Designing a nanobody against a hydrogenase maturation protease

Target, hydrogenase maturation protease from Anaerolineae (possibly a single domain): MRGIAVSRVLVIGYGNPSRRDDGVGHYVVKALRRRSGEVVDVLSFHQLVPELAERVADYDLVIFVDAHTNAYGEGLEIRPLRPDQGPSALSHHVRPEMVLAMAKALYGGEPRAFVFSIRGYDFGFGTELSEGTRKHADMAIERILEMVRNRGHGQGDRLSM

Starting nanobody, numbered sequentially along the chain: QVQLQESGGGLVQAGGSLRLSCAASGSISSFFAVGWYRQAPGKLRELVAAIVLEIYKHYADSVKGRFTISRDNAKNTVYLQMNSLKAEDTAVYYCNAKRFRNGQFTEYWGQGTQVTVSS

A model of the two together, with the target as the first chain:
């Protein structure tokens, strides 16, 4: 019975909230915490940590939210993710693909996963998003809520996800 | 083809210590993860400790603070130092290594070594 099997969704925002638009993942998580209630679990971090792998492995859908700086890129870029070991052993940064690889390797988890990269314009010291980044972030929030409401669309009637 | 051989198991009194070793027939430095699993009779095999990407150490909650994983790349050996042993730690302990290539994991398992903790 598809209507009884609730998909588990996790949204992880990460970045430095003291560096203006680099905090956009935290902004998105904060908004989702208010607006999605119990439908979406949320976490936020300055940097991703290996310990996330255990948590991530228990979900059906995982969305990572960060900033990007590509001047030629879209304001909101959505990319599917797959497990990957990563390009450099010298990097001290854990990437979303590495979290997924660890979840699969250690816990057998294979969630569907995406990264939502939101264009940042100002990375100076401060906590306020630029107007441009805030507008893109608001679009990302609506898109995430739509995805969550629509997850059951092809599985029969449900909440307007 | 990598072979893994465990040693150091045995019978020990509760509160005691054991050190498990896992010798690999080839280099372990390129593996995504190396570590230890255990299986008690009638239970599923569970992760005990792992070293991921050479630097990230992971421990099951049940062993945190009591067990320490380490590796010696020159000897191609992974160690599990087990302190403050409890009856609940009685199990067959298996060495495991995982290689990640082309989006897939290949696993290598040792034969296992018995650890029995008596009161």
């Amino acid at each position: 019975m598809r209507g009884i099997a609730v998909s588990r969704v996790l949204v992880i925002g990460y970045g430095n909230p003291s560096r203006r638009d680099d905090g956009v993942g935290h902004y998105v998580v904060k908004a989702l915490r208010r607006r999605s209630g119990e439908v979406v679990d949320v976490l936020s971090f300055h940097q991703l940590v290996p310990e996330l792998a255990e948590r991530v492995a228990d979900y059906d859908l995982v969305i990572f939210v960060d900033a990007h700086t590509n001047a030629y890129g879209e304001g909101l870029e959505i990319r599917p993710l797959r497990p990957d070991q990563g390009p450099s052993a010298l990097s001290h940064h854990v990437r979303p693909e590495m979290v997924l690889a660890m979840a699969k390797a250690l816990y057998g988890g294979e969630p569907r996963a995406f990264v939502f990269s939101i264009r940042g314009y100002d990375f100076g010291f401060g906590t306020e998003l630029s107007e441009g980044t805030r507008k893109h972030a608001d679009m990302a929030i609506e898109r995430i809520l739509e995805m969550v409401r629509n997850r059951g669309h092809g599985q029969g009637d449900r909440l307007s996800m | 083809q990598v072979q893994l051989q465990e040693s150091g198991g045995g019978l020990v009194q509760a509160g005691g210590s054991l050190r498990l070793s896992c010798a690999a027939s080839g280099s372990i430095s390129s593996f995504f993860a190396v570590g230890w699993y255990r299986q008690a009779p009638g239970k599923l095999r569970e992760l005990v400790a792992a070293i991921v990407l050479e630097i990230y150490k992971h421990y099951a909650d049940s062993v945190k603070g009591r067990f320490t994983i380490s590796r010696d790349n020159a000897k191609n050996t992974v160690y599990l130092q087990m302190n403050s042993l409890k009856a609940e730690d009685t199990a067959v302990y298996y060495c495991n290594a995982k290689r990640f290539r082309n989006g897939q994991f290949t696993e290598y398992w040792g034969q296992g070594t018995q650890v029995t903790v008596s009161s």

All structures and binding effects described here were computed, and none is an experimental result.

Mutant 1. The starting nanobody, the initial baseline, received F to Y at position 32 (CDR1) and, in CDR3, F to Q at 100, G to A at 103 and F to Y at 105. F32 had touched target Q85, A101, M102 and A105, and F100 target loop residues P83, D84 and Q85. F105 had met target A101, K104 and A105, while G103 grazed K104. Predicted affinity was much lower, with no reliable placement on the target. Making three phenylalanines more polar may have been costly, but no mutation could be singled out.

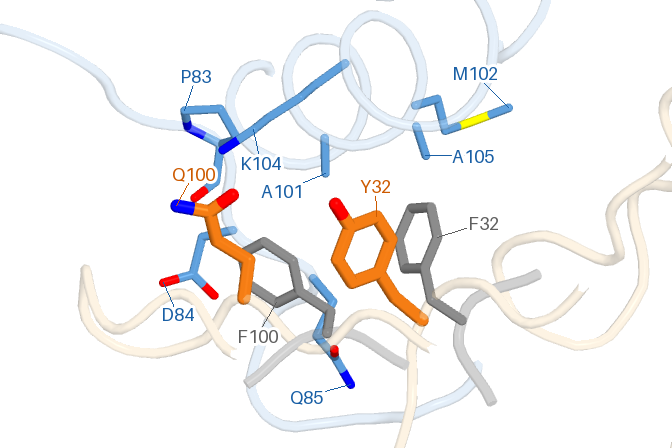
F to Y at position 32 and F to Q at 100, with old side chains gray, new ones orange and target residues, including Q85, A101 and M102, blue. These views use one predicted model apiece and draw its polar contacts as dashes; the text follows the consensus of the predictions, so the two can differ.

Mutant 2. The mutations were F to L at position 32, V to I at 52, L to M at 53 and G to D at 103. F32 had faced mainly the target helix around M102. In CDR2, V52 had touched target M102 and L106, and L53 had brushed Q85 and M98; G103 made little contact. The mutant was expected to be a weaker binder. Its position on the target was uncertain, so contacts could not explain why.

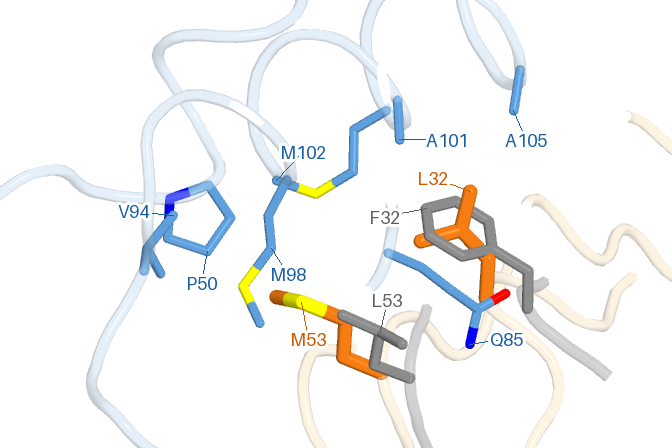
F to L at position 32 and L to M at 53, near target Q85, M98 and M102.

Mutant 3. The mutation was L to R at position 53, where leucine had only skimmed target Q85 and M98. This was predicted to be advantageous and became the baseline. R53 hydrogen-bonded to the backbone of target Q85 and P87 and lay against Q85, L90 and M98. Binder F32 also reached M98, and the G103 backbone bonded to target K104. Arginine probably suited the site because its long stem could cover nonpolar atoms while its tip reached loop carbonyls.

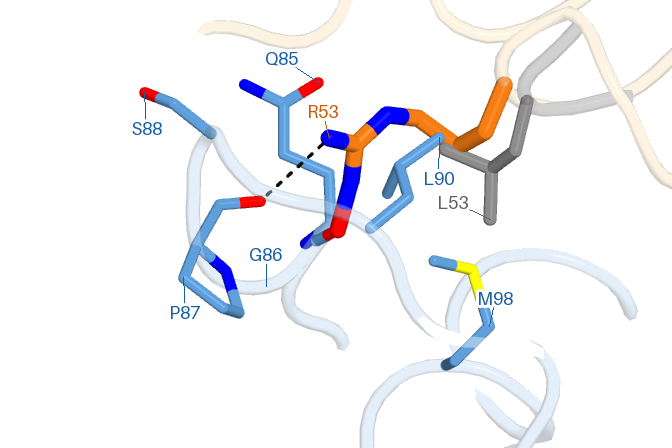
L to R at position 53, with target Q85, P87, L90 and M98.

Mutant 4. This combined A to H at position 33, Y to L at 56, Q to Y at 104 and F to Y at 105. In CDR2, Y56 had rested on target P50 and V94 and hydrogen-bonded to the S91 backbone. F105 had covered target A101, K104 and A105, while A33 and Q104 had lightly touched target L106 and K104, respectively. The combination was computed to be highly unfavorable. No dependable complex emerged, and the cause remained unresolved.

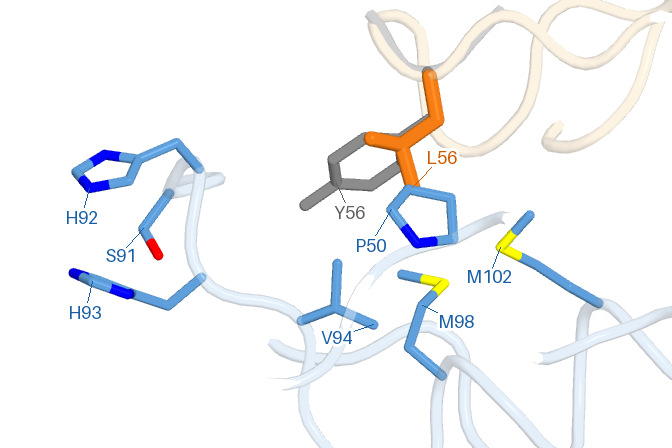
Y to L at position 56, laid onto the baseline's pose near target P50, S91 and V94.

Mutant 5. The mutation was F to Q at position 32, whose ring had contacted target Q85, M98, A101, M102 and A105. The mutant was predicted to bind far more weakly and could not be placed with confidence. Methionines and alanines offer a polar amide few hydrogen-bond partners, so this patch probably needed a hydrophobic side chain.

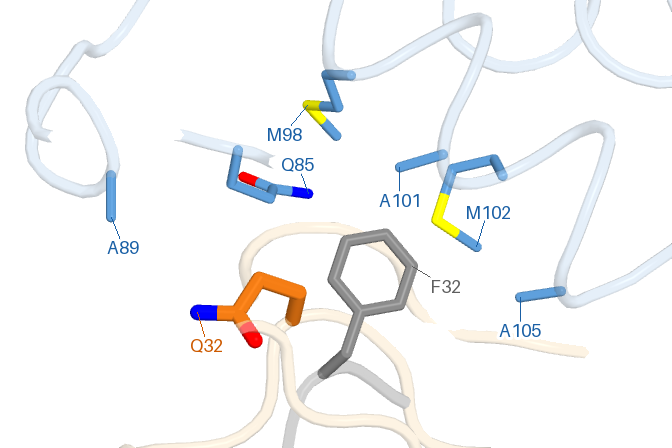
F to Q at position 32, with target Q85, M98, A101, M102 and A105.

Mutant 6. Here R became K at position 53. Arginine had bonded to the backbone of target Q85 and P87 and touched Q85, L90 and M98. Predicted affinity was about the same, and the baseline kept R53. Lysine retained the Q85 bond and M98 contact, although binder G103 lost its bond to target K104 and binder D61 no longer lay near the like-charged target E54. Either long, basic side chain appeared able to serve the loop.

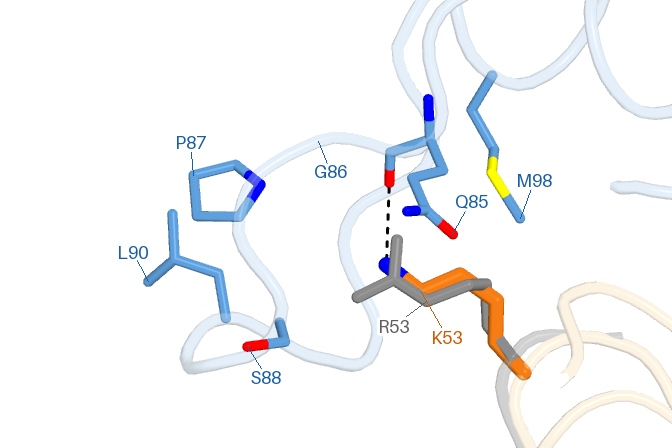
R to K at position 53, with target Q85, P87, L90 and M98.

Mutant 7. The mutations were F to I at position 32, R to S at 53, Y to T at 56 and F to S at 100. These residues had engaged, respectively, the target helix around M102, the loop at Q85 and P87, the P50 and V94 patch, and P83 to Q85. The set was predicted to be severely damaging, and no credible binding mode was found. Shrinking so many contacting side chains together probably removed too much interface.

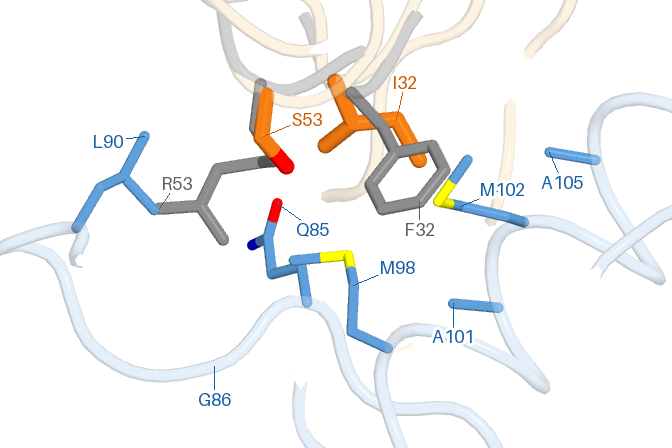
F to I at position 32 and R to S at 53, laid onto the baseline's pose near target Q85, M98 and M102.

Mutant 8. The mutation was Y to R at position 56, where tyrosine had met target P50, V94 and the S91 backbone. A much weaker binder was expected, with no well-defined position on the target. Proline and valine are nonpolar and would probably compensate poorly for burying a charge.

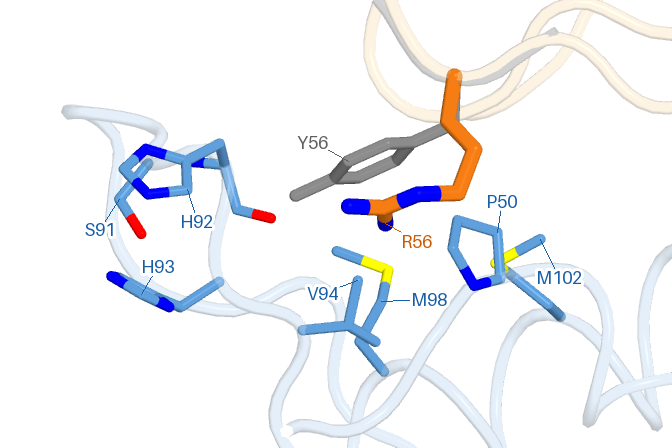
Y to R at position 56, laid onto the baseline's pose near target P50, S91 and V94.

Mutant 9. In CDR2, I became V at position 55; isoleucine had touched target L90. The mutation was predicted to be tolerated but was not carried forward. Valine made no lasting target contact, and binder R53 lost its bond to the P87 backbone. Neither interaction seemed essential.

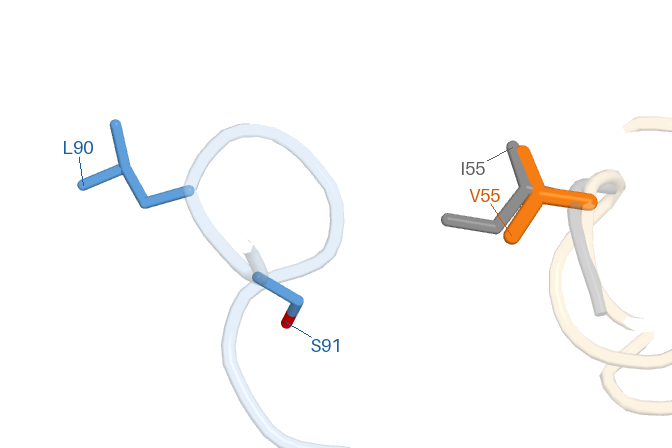
I to V at position 55, with target L90 and S91.

Mutant 10. This changed Y to N at position 56, replacing the ring that had leaned on target P50 and V94 and bonded to S91. Predicted affinity was far lower, and the arrangement of the complex was uncertain. Asparagine is uncharged, which suggested that a small polar group also suited this nonpolar patch poorly.

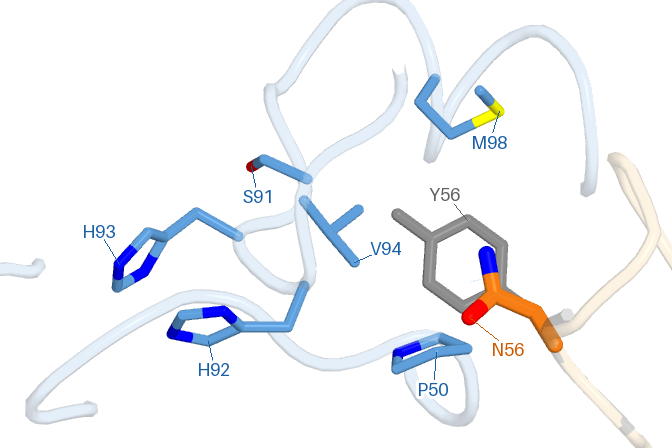
Y to N at position 56, laid onto the baseline's pose near target P50, S91 and V94.

Mutant 11. The mutation was Y to L at position 56, this time alone, again replacing the side chain against target P50, V94 and S91. It was computed to be roughly neutral, and Y56 stayed in the baseline. Leucine kept only the P50 contact; binder H58 gained contact with target M102, and G103 lost its bond to K104. Hydrophobic bulk thus seemed more important than the ring or the S91 bond. This mutation alone did not account for mutant 4.

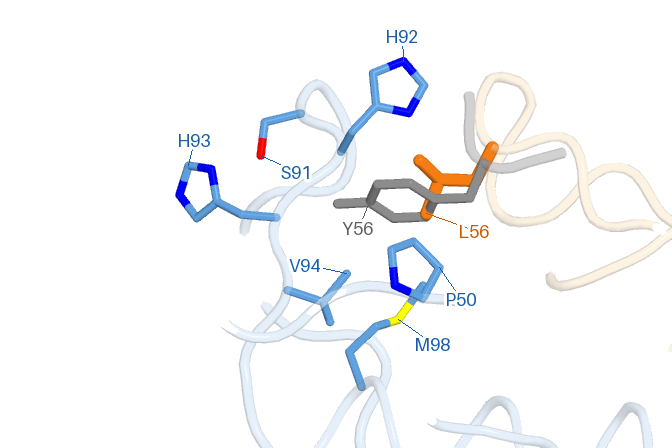
Y to L at position 56, with target P50, S91 and V94.

Mutant 12. Next, Y became K at position 56, where tyrosine had covered target P50 and V94 and bonded to S91. The mutant was predicted to bind much more weakly and had no trustworthy placement. As with arginine, a long carbon stem apparently could not make up for a charged tip.

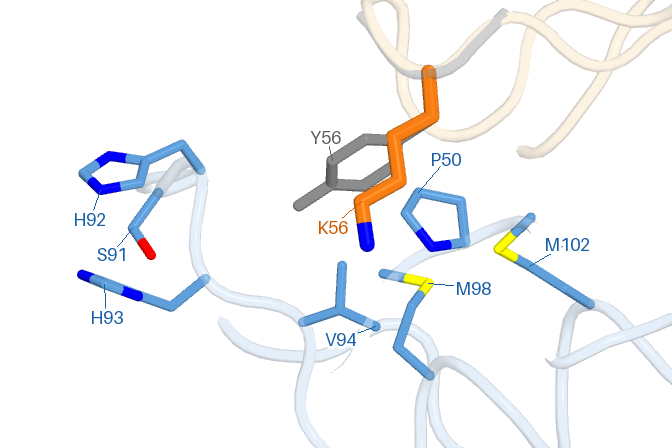
Y to K at position 56, laid onto the baseline's pose near target P50, S91 and V94.

Mutant 13. The mutation was F to L at position 100, where the ring had lain along target P83, D84 and Q85. Predicted affinity was higher, and this became the baseline. Leucine kept those contacts, the backbone of binder N102 gained a hydrogen bond to target R82, and binder D61 was no longer close to target E54. A smaller hydrophobic side chain may have let CDR3 settle better against the loop.

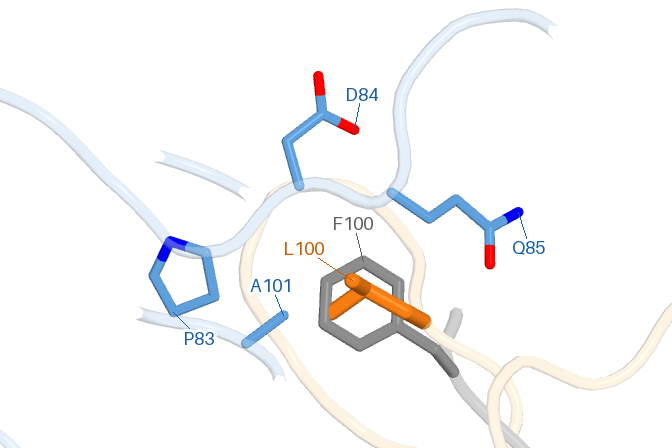
F to L at position 100, with target P83, D84, Q85 and A101.

Mutant 14. This combined A to L at position 33, E to D at 54, H to Y at 58 and R to S at 101. Only H58 had made steady contact, touching target L106 and Y107 and hydrogen-bonding to Y107. The mutant was expected to be a stronger binder, and the whole set entered the baseline. L33 reached target A105 and L106, D54 touched A89, and binder I55 now met M98. Y58 kept the contacts with L106 and Y107 without the hydrogen bond, while S101 made no steady contact. Fuller coverage of the helix may have helped, but no mutation was isolated.

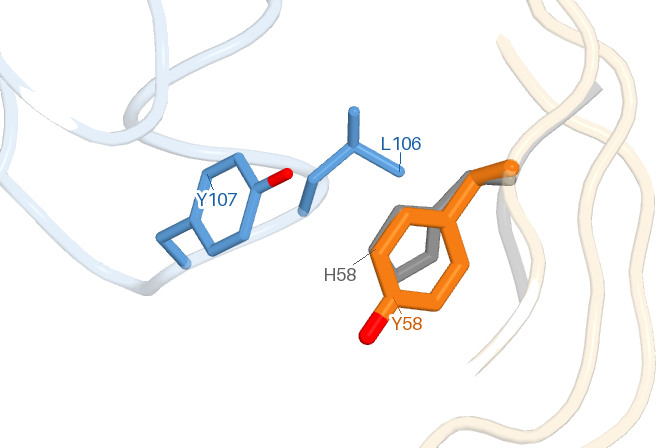
H to Y at position 58, with target L106 and Y107.

Mutant 15. In CDR2, K became I at position 57, where lysine had made no persistent target contact. Predicted affinity was essentially unchanged, and the baseline stood. Isoleucine did not engage the target either, which probably explained the indifference.

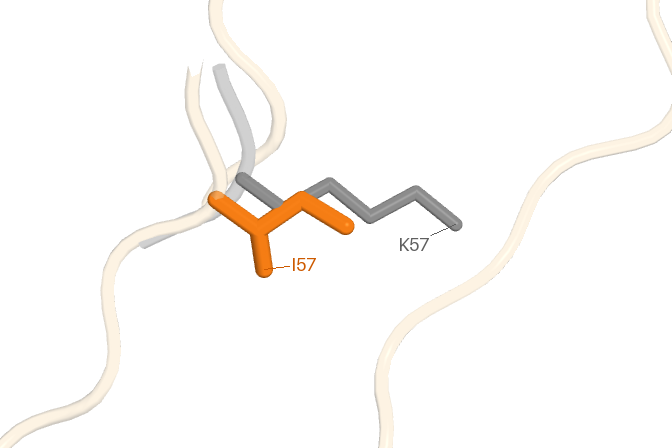
K to I at position 57, with no target residue close enough to be drawn.

The best design was mutant 14, carrying L33, R53, D54, Y58, L100 and S101. It had a confidently modelled interface and was predicted to bind much more tightly than the starting nanobody.

Final sequence: QVQLQESGGGLVQAGGSLRLSCAASGSISSFFLVGWYRQAPGKLRELVAAIVRDIYKYYADSVKGRFTISRDNAKNTVYLQMNSLKAEDTAVYYCNAKRLSNGQFTEYWGQGTQVTVSS

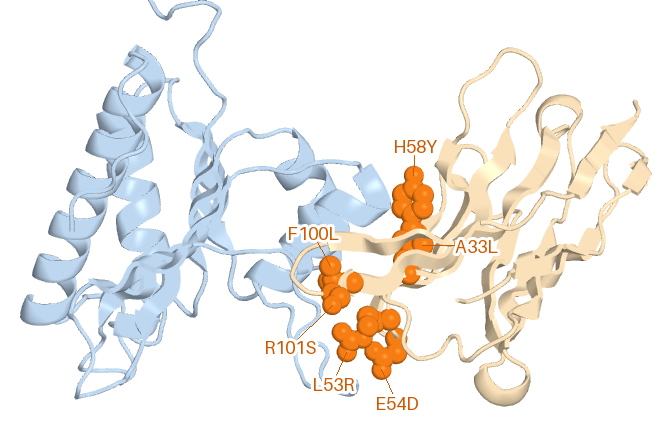
The final complex, with the target pale blue, the binder pale orange and side chains that differ from the start as orange spheres.

Overall, the predictions favored hydrophobic coverage of the target helix from M98 to Y107. Binder F32 lay across M98, A101, M102 and A105, with L33, L47, V52, I55, Y58, F105 and the side chain of K98 covering more of the helix. Position 56 favored a sizeable hydrophobic residue, tyrosine or leucine, against target P50; in the final model Y56 also touched E51, M102 and L106.

Along the target loop, the predictions favored a long, basic residue at binder position 53, where arginine finally bonded to the backbone of Q85 and S88. They preferred leucine to phenylalanine at position 100, against target P83 to Q85, while positions 55 and 57 allowed some variation. They argued against glutamine at 32, charged or small polar residues at 56, and shrinking several of the main contacting side chains or making them more polar at once.